Nanobody replacements against a Streptomyces SRCR domain-containing protein

A tryptophan on one of the target's strands was the most distinctive residue of this site, its broad indole ring sharing the surface with a glutamate, a tyrosine and a cysteine-rich loop. The target was an SRCR domain-containing protein from an unclassified Streptomyces, possibly just one domain of it, and the binder was a 114-residue nanobody. All structures and binding changes here came from computational modelling of the interface, and none was measured.

Target sequence: MTESLPADVADVLAAVLNTDSPVHAALRRQVPHLSVRARCTCGCGTAYFELDTAEVAPAPADPGTVVAAEAQLVTEAGECPGKVLAFMEGGYLSWLEVCSWSDDIEVTLAAARHWIQPRS

Starting nanobody: QVQLVETGGGLVQPGGSLRLSCTASGFKRPIKLMTWYRQAPGKQRELVAVIRIEGGFSNYTDSVRGRFTISRDNTKNMVYLQMNSLKPEDTAVYYCNVYGSDSWGQGTQVTVSS

The two are predicted to dock like this:
């Protein structure tokens, strides 16, 4: 049952899809049509999306785009334990990944809501 | 503890093909994203391809899209990079990793030379 996006997913998507680019604009239009099909079984909060591609236009293809949006995570102590990544496939949001490379700091999508740094 | 082993590199002519293999073990958390990177001489390591182990979603940097295919063998815990239509600019040491990991294997050299 996936009627609306969970708060951690919604907040992180809003934070990373924040530029005026045609890609981000198209992806923001997709967000109201998303549901979370599943989460990673490890508890990190990574979310797999589902949407009906007949309901909304794909983002324009950009050369070299593997990750549609990303943000480095910075803790209040200034550590950089991970990243969030919004992936797309065929111009549609596909999954929101929370990556961690720290063994000592627990990085979840919920924590990421507080660790995404503003632009410049 | 963490082991990343890349194999399958070699010297090929332009237009040739190679298949790289990767085994990753010893990570404390379940492996979720497997990646291939490459590093050409004097350049920074760059992401080439990514596959999500659960679900099979994949993506590629534009310079290899349509030529390279990342895949996995669920029965052997292995990840592959099939490289077709190789060009001299693909010359690099290729590394696999879990996305964001600081642990690296030896890499495998790919040299595309006429």
């Amino acid at each position: 049952m996936t009627e609306s996006l969970p708060a951690d997913v919604a907040d992180v998507l809003a934070a990373v899809l924040n530029t005026d680019s045609p890609v981000h604009a198209a992806l923001r239009r997709q967000v109201p049509h998303l549901s979370v099909r599943a989460r990673c079984t490890c508890g990190c909060g990574t979310a797999y999306f589902e949407l009906d591609t007949a309901e909304v236009a794909p983002a324009p293809a950009d050369p070299g785009t593997v990750v549609a949006a990303e943000a480095q995570l910075v803790t209040e102590a200034g550590e950089c334990p991970g990243k969030v990544l919004a992936f797309m496939e065929g111009g549609y949001l596909s999954w929101l990944e929370v990556c961690s490379w720290s063994d000592d700091i627990e990085v979840t999508l919920a924590a990421a809501r507080h660790w995404i740094q503003p632009r410049s | 503890q963490v082991q990343l082993v890349e194999t399958g590199g070699g010297l090929v002519q332009p237009g040739g093909s190679l298949r790289l293999s990767c085994t990753a073990s010893g990570f404390k958390r379940p492996i979720k994203l497997m990646t291939w990177y490459r590093q050409a001489p004097g350049k920074q390591r760059e992401l080439v391809a990514v596959i999500r182990i659960e679900g099979g979603f994949s993506n590629y940097t534009d310079s290899v899209r349509g030529r390279f295919t990342i895949s996995r063998d669920n029965t052997k815990n292995m990840v592959y990079l099939q490289m077709n239509s190789l060009k001299p600019e693909d010359t690099a040491v290729y590394y696999c990793n879990v996305y964001g990991s600081d642990s690296w294997g030896q890499g495998t050299q790919v040299t595309v030379s006429s």

Numbering runs sequentially along each chain and follows no antibody scheme. Every replacement was made in the binder, and each candidate was compared with the incumbent, the best design up to that point. The starting nanobody had no reliable placement on the target.

Applied to this binder, S101N in CDR3 was predicted to be highly beneficial for binding, and it became the incumbent. The complex now had a credible arrangement, yet Asn101 made no persistent contact with the target. An indirect effect on loop shape was possible, but the contacts did not explain the gain.

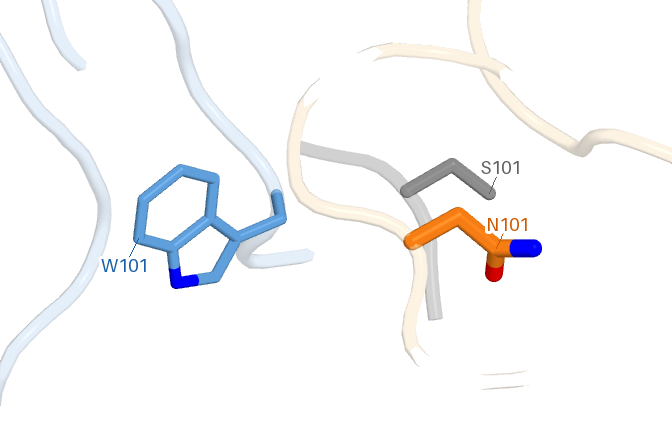
S101N with target Trp101, the old side chain in gray, the new one in orange and the target in blue. The close-ups each come from a single predicted structure, whose polar contacts are dashed; a bond that most other predictions lack is treated as absent in the text.

With R52E in CDR2, the modelled binder held the target far less firmly. Arg52 had rested against target Cys40, Thr46, Tyr48, Trp95 and Glu97, hydrogen bonding to Thr46 and Tyr48 and forming a salt bridge with Glu97. The variant could not be placed reliably, plausibly because it brought a negative charge up to that glutamate.

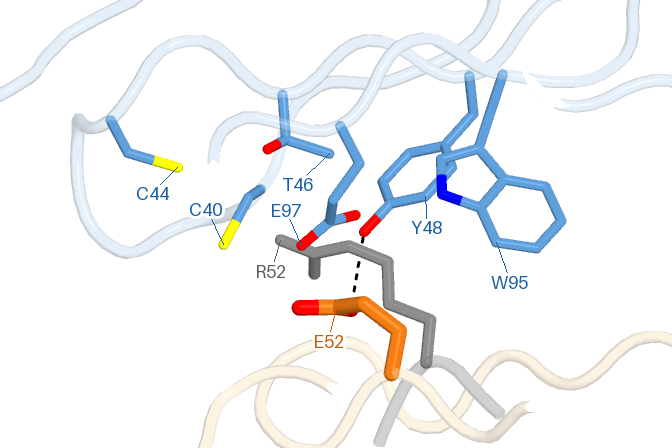
R52E with target Tyr48, Trp95 and Glu97.

K32A in CDR1 strongly disfavored predicted binding. Lys32 had only grazed target Cys42, Cys44 and Glu97, but with alanine no dependable complex emerged. Such light contacts hardly explained the loss, although a positive charge near Glu97 may have mattered.

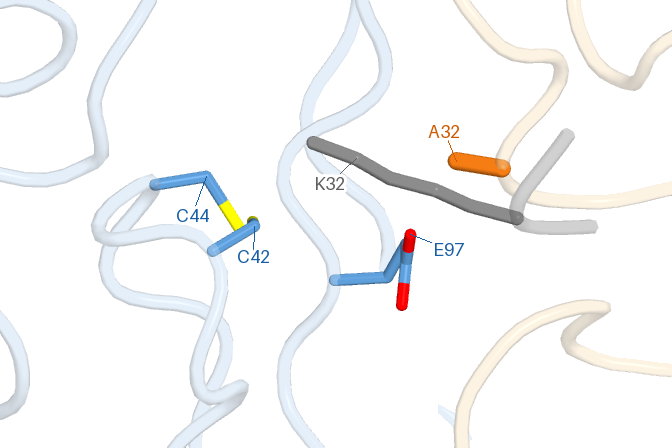
K32A with target Cys42, Cys44 and Glu97.

Given R52S, the binder was expected to bind much worse, and its position on the target became uncertain. Serine was presumably too short to reach target Tyr48 and Glu97, and it had no charge for the salt bridge. Merely avoiding a negative charge here was evidently not enough.

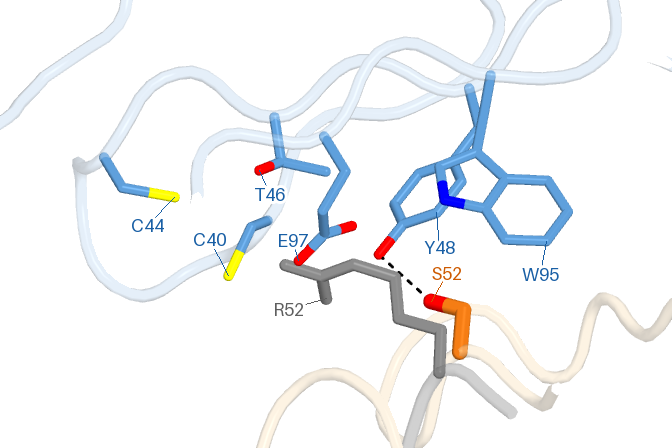
R52S with target Thr46, Tyr48 and Glu97.

For the R52H variant, expected binding fell far below the incumbent's, again without a trustworthy arrangement. Histidine is shorter than arginine and mostly uncharged at neutral pH, so it was probably a poor partner for target Glu97.

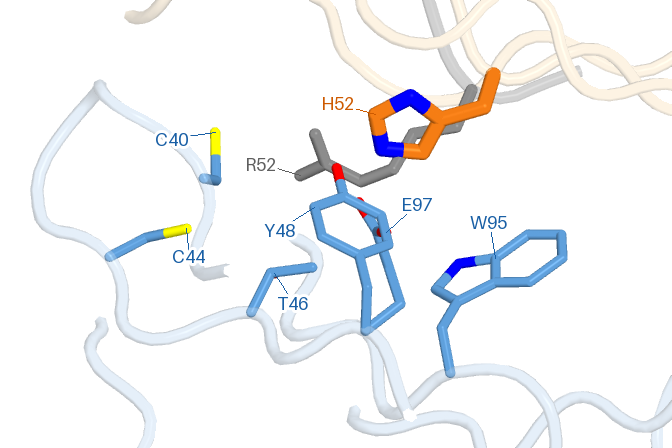
R52H with target Tyr48, Trp95 and Glu97.

N59S in CDR2 was predicted to be beneficial and was carried forward alongside S101N. Ser59 kept the asparagine's hydrogen bonds to the backbone of target Val66 and Met88 and added contact with Trp95. Elsewhere, binder Leu33 met target Phe87, and binder Asp62 hydrogen bonded to the backbone of the target's own Asp62. The smaller polar side chain may have let the surfaces sit closer.

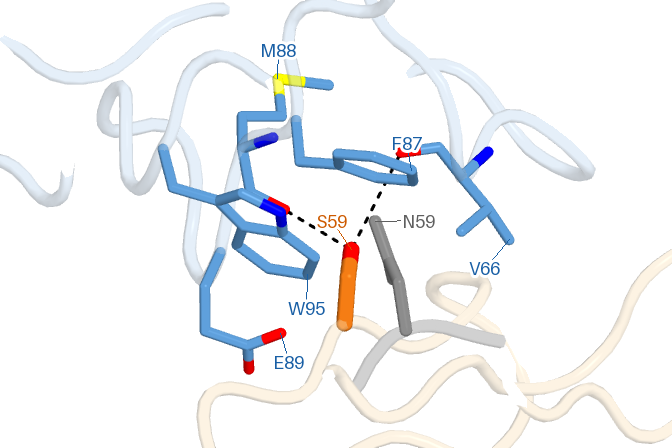
N59S with target Val66, Met88 and Trp95.

With R52K, the binder's computed hold on the target weakened, and arginine stayed. Lysine preserved the salt bridge and packing with target Glu97 but lost the Tyr48 hydrogen bond and the contacts with Cys40, Thr46, Tyr48 and Trp95. Binder Phe57 also left target Arg37. In this arrangement, charge seemed to supply only part of what arginine's broad, flat tip offered.

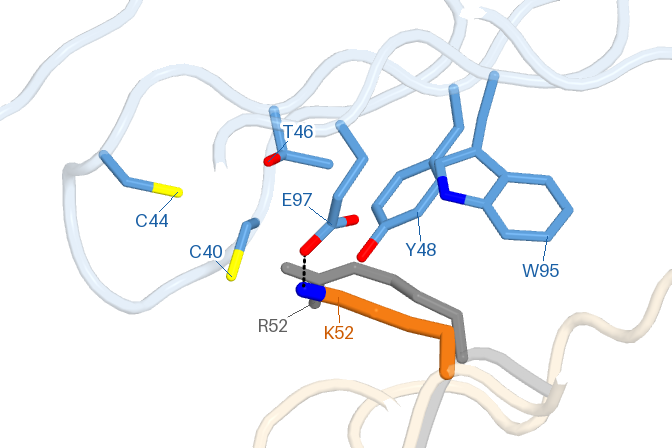
R52K with target Cys40, Thr46, Tyr48, Trp95 and Glu97.

F57I in CDR2 had a roughly neutral influence on predicted binding and was not kept. Isoleucine still lay against target Tyr48 and Trp95, though it no longer reached Arg37. Binder Ser59 gained a hydrogen bond to target Glu89, while binder Thr61 lost one to the backbone of target Gly64. Hydrophobic bulk apparently sufficed without an aromatic ring.

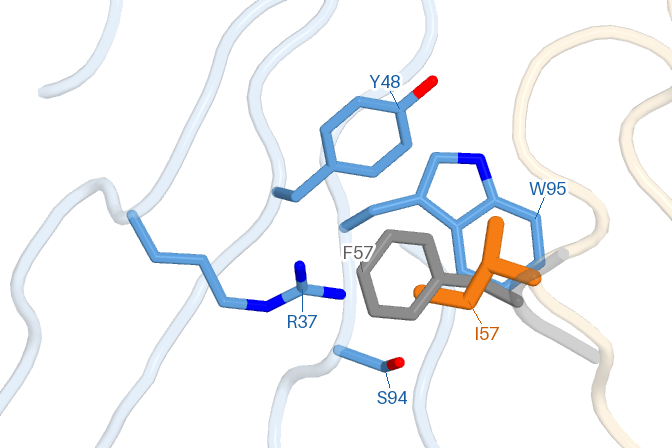
F57I with target Arg37, Tyr48 and Trp95.

Given L33K in CDR1, the binder was expected to bind far worse. Leu33 had sat against target Phe87 and Glu97, whereas lysine formed a salt bridge with Glu97 in a different binding orientation. The new charge pair apparently could not make up for the lost packing and the rearranged interface.

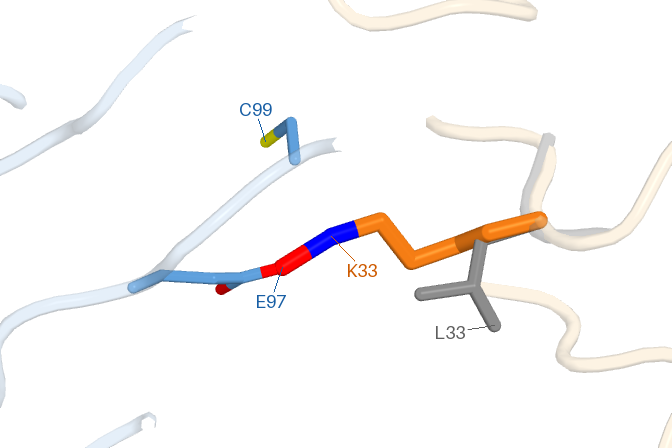
L33K with target Glu97 and Cys99, the old binder laid onto the new pose.

With S58M in CDR2, expected binding stayed about level, so the incumbent stood. Serine and methionine alike only brushed target Glu89 and Trp95, suggesting that the extra hydrophobic length found little to cover.

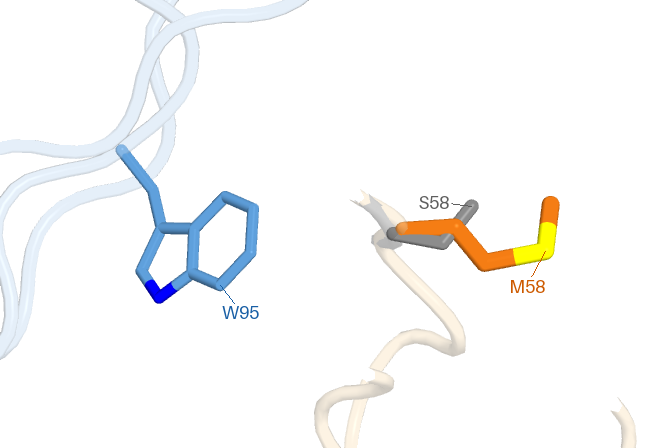
S58M with target Trp95.

R52H, now applied with Ser59 in place, was predicted to be highly detrimental. This time the binder could be placed, but arginine's packing, Tyr48 hydrogen bond and salt bridge shrank to a hydrogen bond with target Glu97. Binder Arg29, Lys32 and Ser59 gained contacts with target Ser102, the Val98 backbone and Glu89, respectively, while binder Asp62 lost its hydrogen bond. Those scattered gains evidently did not compensate.

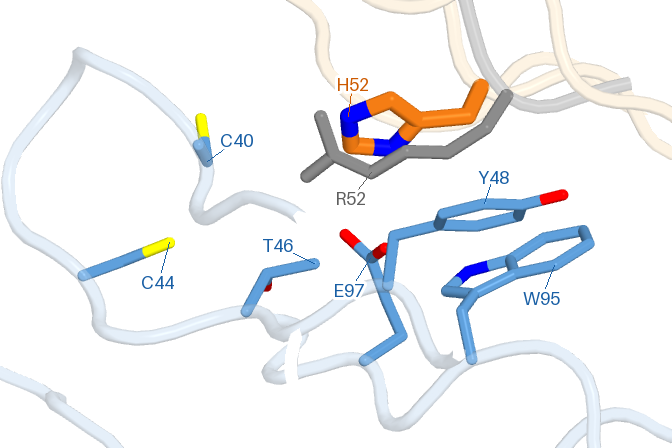
R52H with target Thr46, Tyr48 and Glu97.

With S59Y, the modelled binder held the target much less firmly and had no settled position. Serine had fitted against target Trp95 while bonding to the backbone of Val66 and Met88, and a tyrosine ring was probably too large for that space.

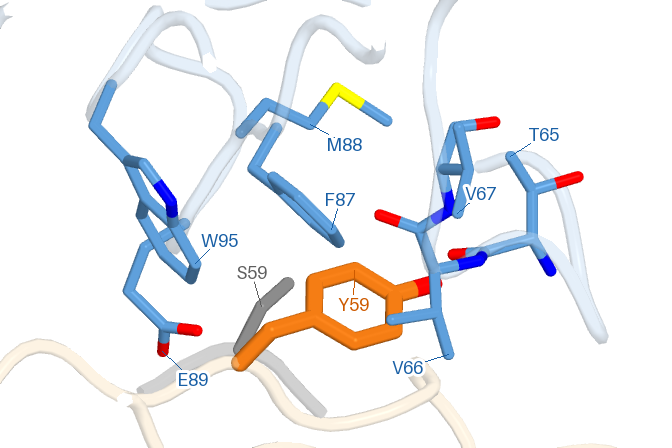
S59Y with target Val66, Met88 and Trp95, the variant laid onto the earlier design's pose.

S59I also strongly disfavored predicted binding and left no reliable complex. Isoleucine is branched and has no side-chain hydrogen bonding group, so it may have crowded the site while leaving the target's backbone unpartnered.

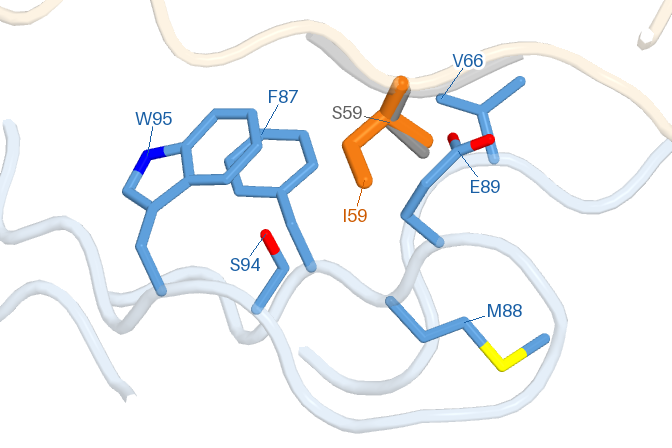
S59I with target Val66, Met88 and Trp95, the variant laid onto the earlier design's pose.

Given R52W, the binder was expected to bind much worse, with no convincing placement. Tryptophan offered a flat surface like arginine's, but it is rigid and uncharged, and presumably could not reproduce the pairing with target Glu97 and Tyr48.

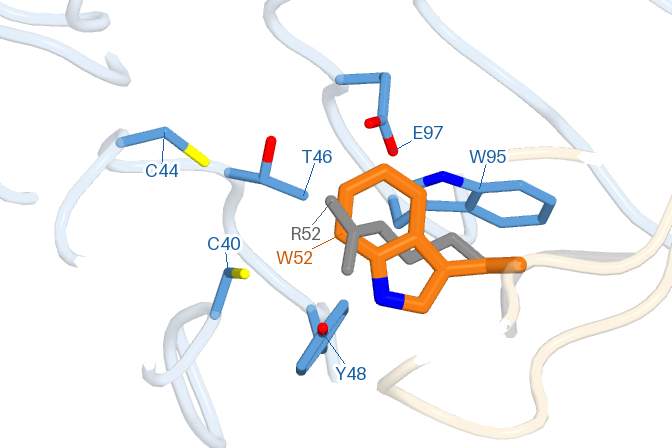
R52W with target Tyr48, Trp95 and Glu97, the variant laid onto the earlier design's pose.

For the S58Q variant, expected binding remained about level, and serine was retained. Glutamine made the same glancing contact with target Glu89 and Trp95. Together with the methionine result, this suggested a tolerant position at the edge of the interface.

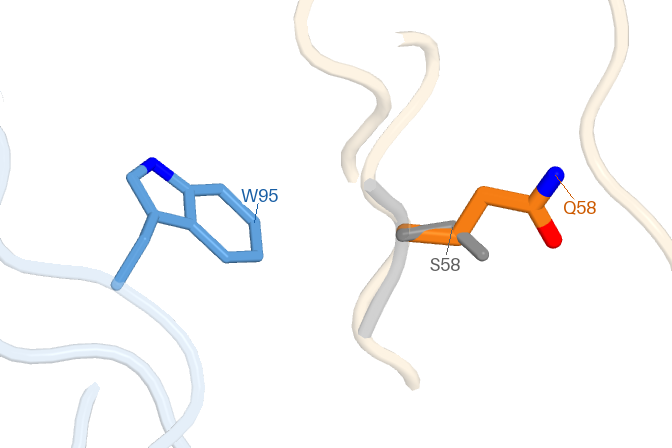
S58Q with target Trp95.

G100L in CDR3 was predicted to be beneficial and joined S101N+N59S in the incumbent. Glycine had made no lasting contact, and leucine only skimmed target Trp101. Binder Arg29 moved its hydrogen bonding from the backbone of target Trp101 to that of Ser100 and Ser102. Binder Leu47 gained contact with target Thr65, while binder Leu33 and Val50 left Phe87. The benefit may have come from a less flexible CDR3 and a reseated interface more than from leucine's own contact.

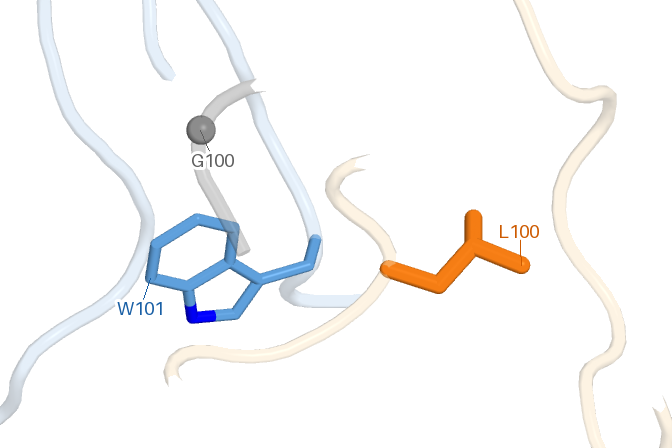
G100L with target Trp101, the old binder laid onto the new pose.

With R52K on this new background, the modelled binder held the target about as firmly, and arginine was kept. Arg52 now touched only target Tyr48 and Glu97, and lysine reproduced that packing, the Tyr48 hydrogen bond and the Glu97 salt bridge. That probably explained why a previously costly replacement was now tolerated.

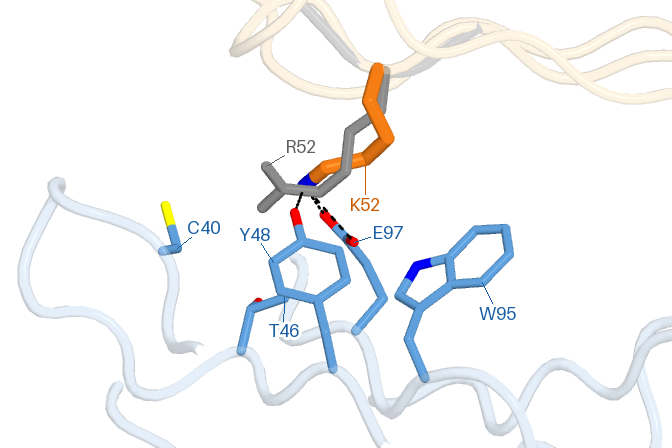
R52K with target Tyr48 and Glu97.

S59Q disfavored predicted binding and was dropped. In this incumbent Ser59 hydrogen bonded to target Thr65, whereas glutamine lay against Val66 and Glu89 without that bond. Binder Leu47 lost target Thr65 and Phe87, and binder Phe57 lost Trp95. Gains elsewhere, including a salt bridge from binder Lys28 to target Asp103, did not offset this. Although polar, glutamine seemed too long to preserve the neighboring packing.

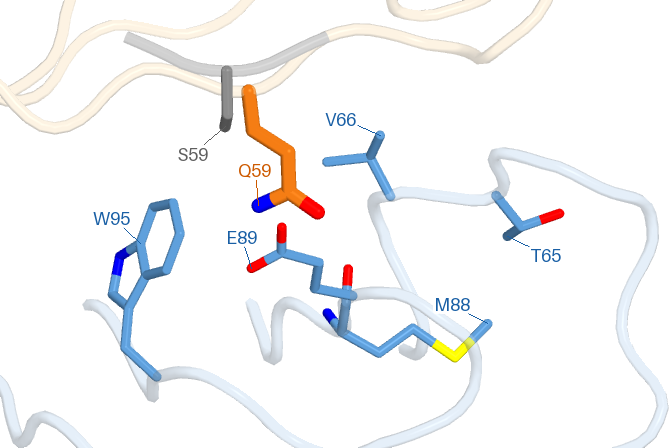
S59Q with target Thr65, Val66 and Glu89.

Given R29L in CDR1, the binder was expected to bind about the same, and the incumbent remained. Leucine gave up arginine's hydrogen bonds to the backbone of target Ser100 and Ser102 but still rested on Trp101 and Ser102. Covering that loop appeared to matter more than bonding to it.

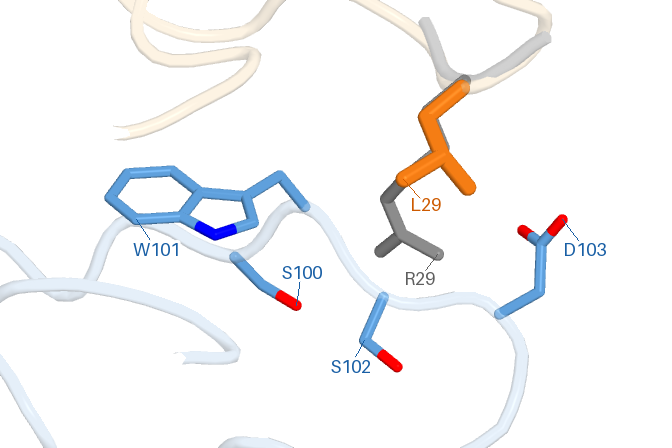
R29L with target Ser100, Trp101 and Ser102.

The best design overall was S101N+N59S+G100L, with a confidently modelled interface and far better predicted binding than the start.

Final nanobody: QVQLVETGGGLVQPGGSLRLSCTASGFKRPIKLMTWYRQAPGKQRELVAVIRIEGGFSSYTDSVRGRFTISRDNTKNMVYLQMNSLKPEDTAVYYCNVYLNDSWGQGTQVTVSS

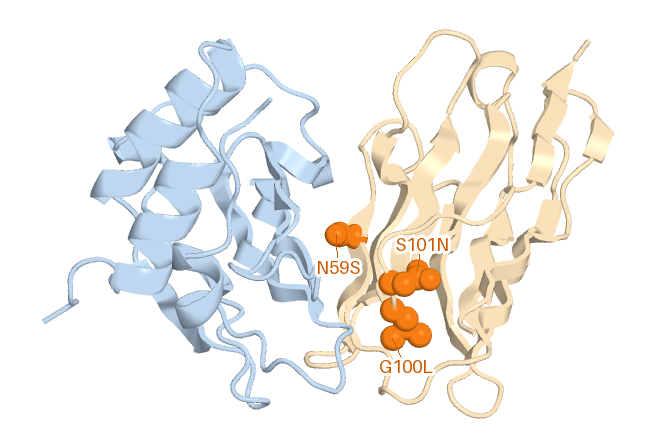
The whole final complex, with the target in pale blue, the binder in pale orange and the side chains that differ from the start as orange spheres.

For this target, the predictions favored a long, positively charged side chain at binder position 52, facing target Glu97 and Tyr48. Arginine was the safer choice, as lysine matched it only once Leu100 was present. Position 59 was best small and polar, with serine preferred to asparagine. The predictions also favored keeping binder Lys32 and Leu33, a hydrophobic residue at 57 against target Trp95, and Leu100 and Asn101 in CDR3, whose benefits looked indirect. Positions 29 and 58 tolerated the replacements tried.

Other binder residues helped carry the final modelled interface but were never varied. Leu47 covered target Thr65, Val66, Val67 and Phe87, Val50 met Trp95, and Glu54 hydrogen bonded to Thr41. Binder Tyr60, Thr61 and Asp62 ran along the target's Asp62 to Thr65 stretch, with the like-charged aspartates close together. In CDR3, Tyr99 lay on target Lys83, Leu85 and Cys99, and Asp102 engaged Gln72 and Trp101.

The predictions argued against acidic or uncharged residues at binder position 52, larger side chains at 59, alanine at 32, and exchanging Leu33's packing for a lysine salt bridge.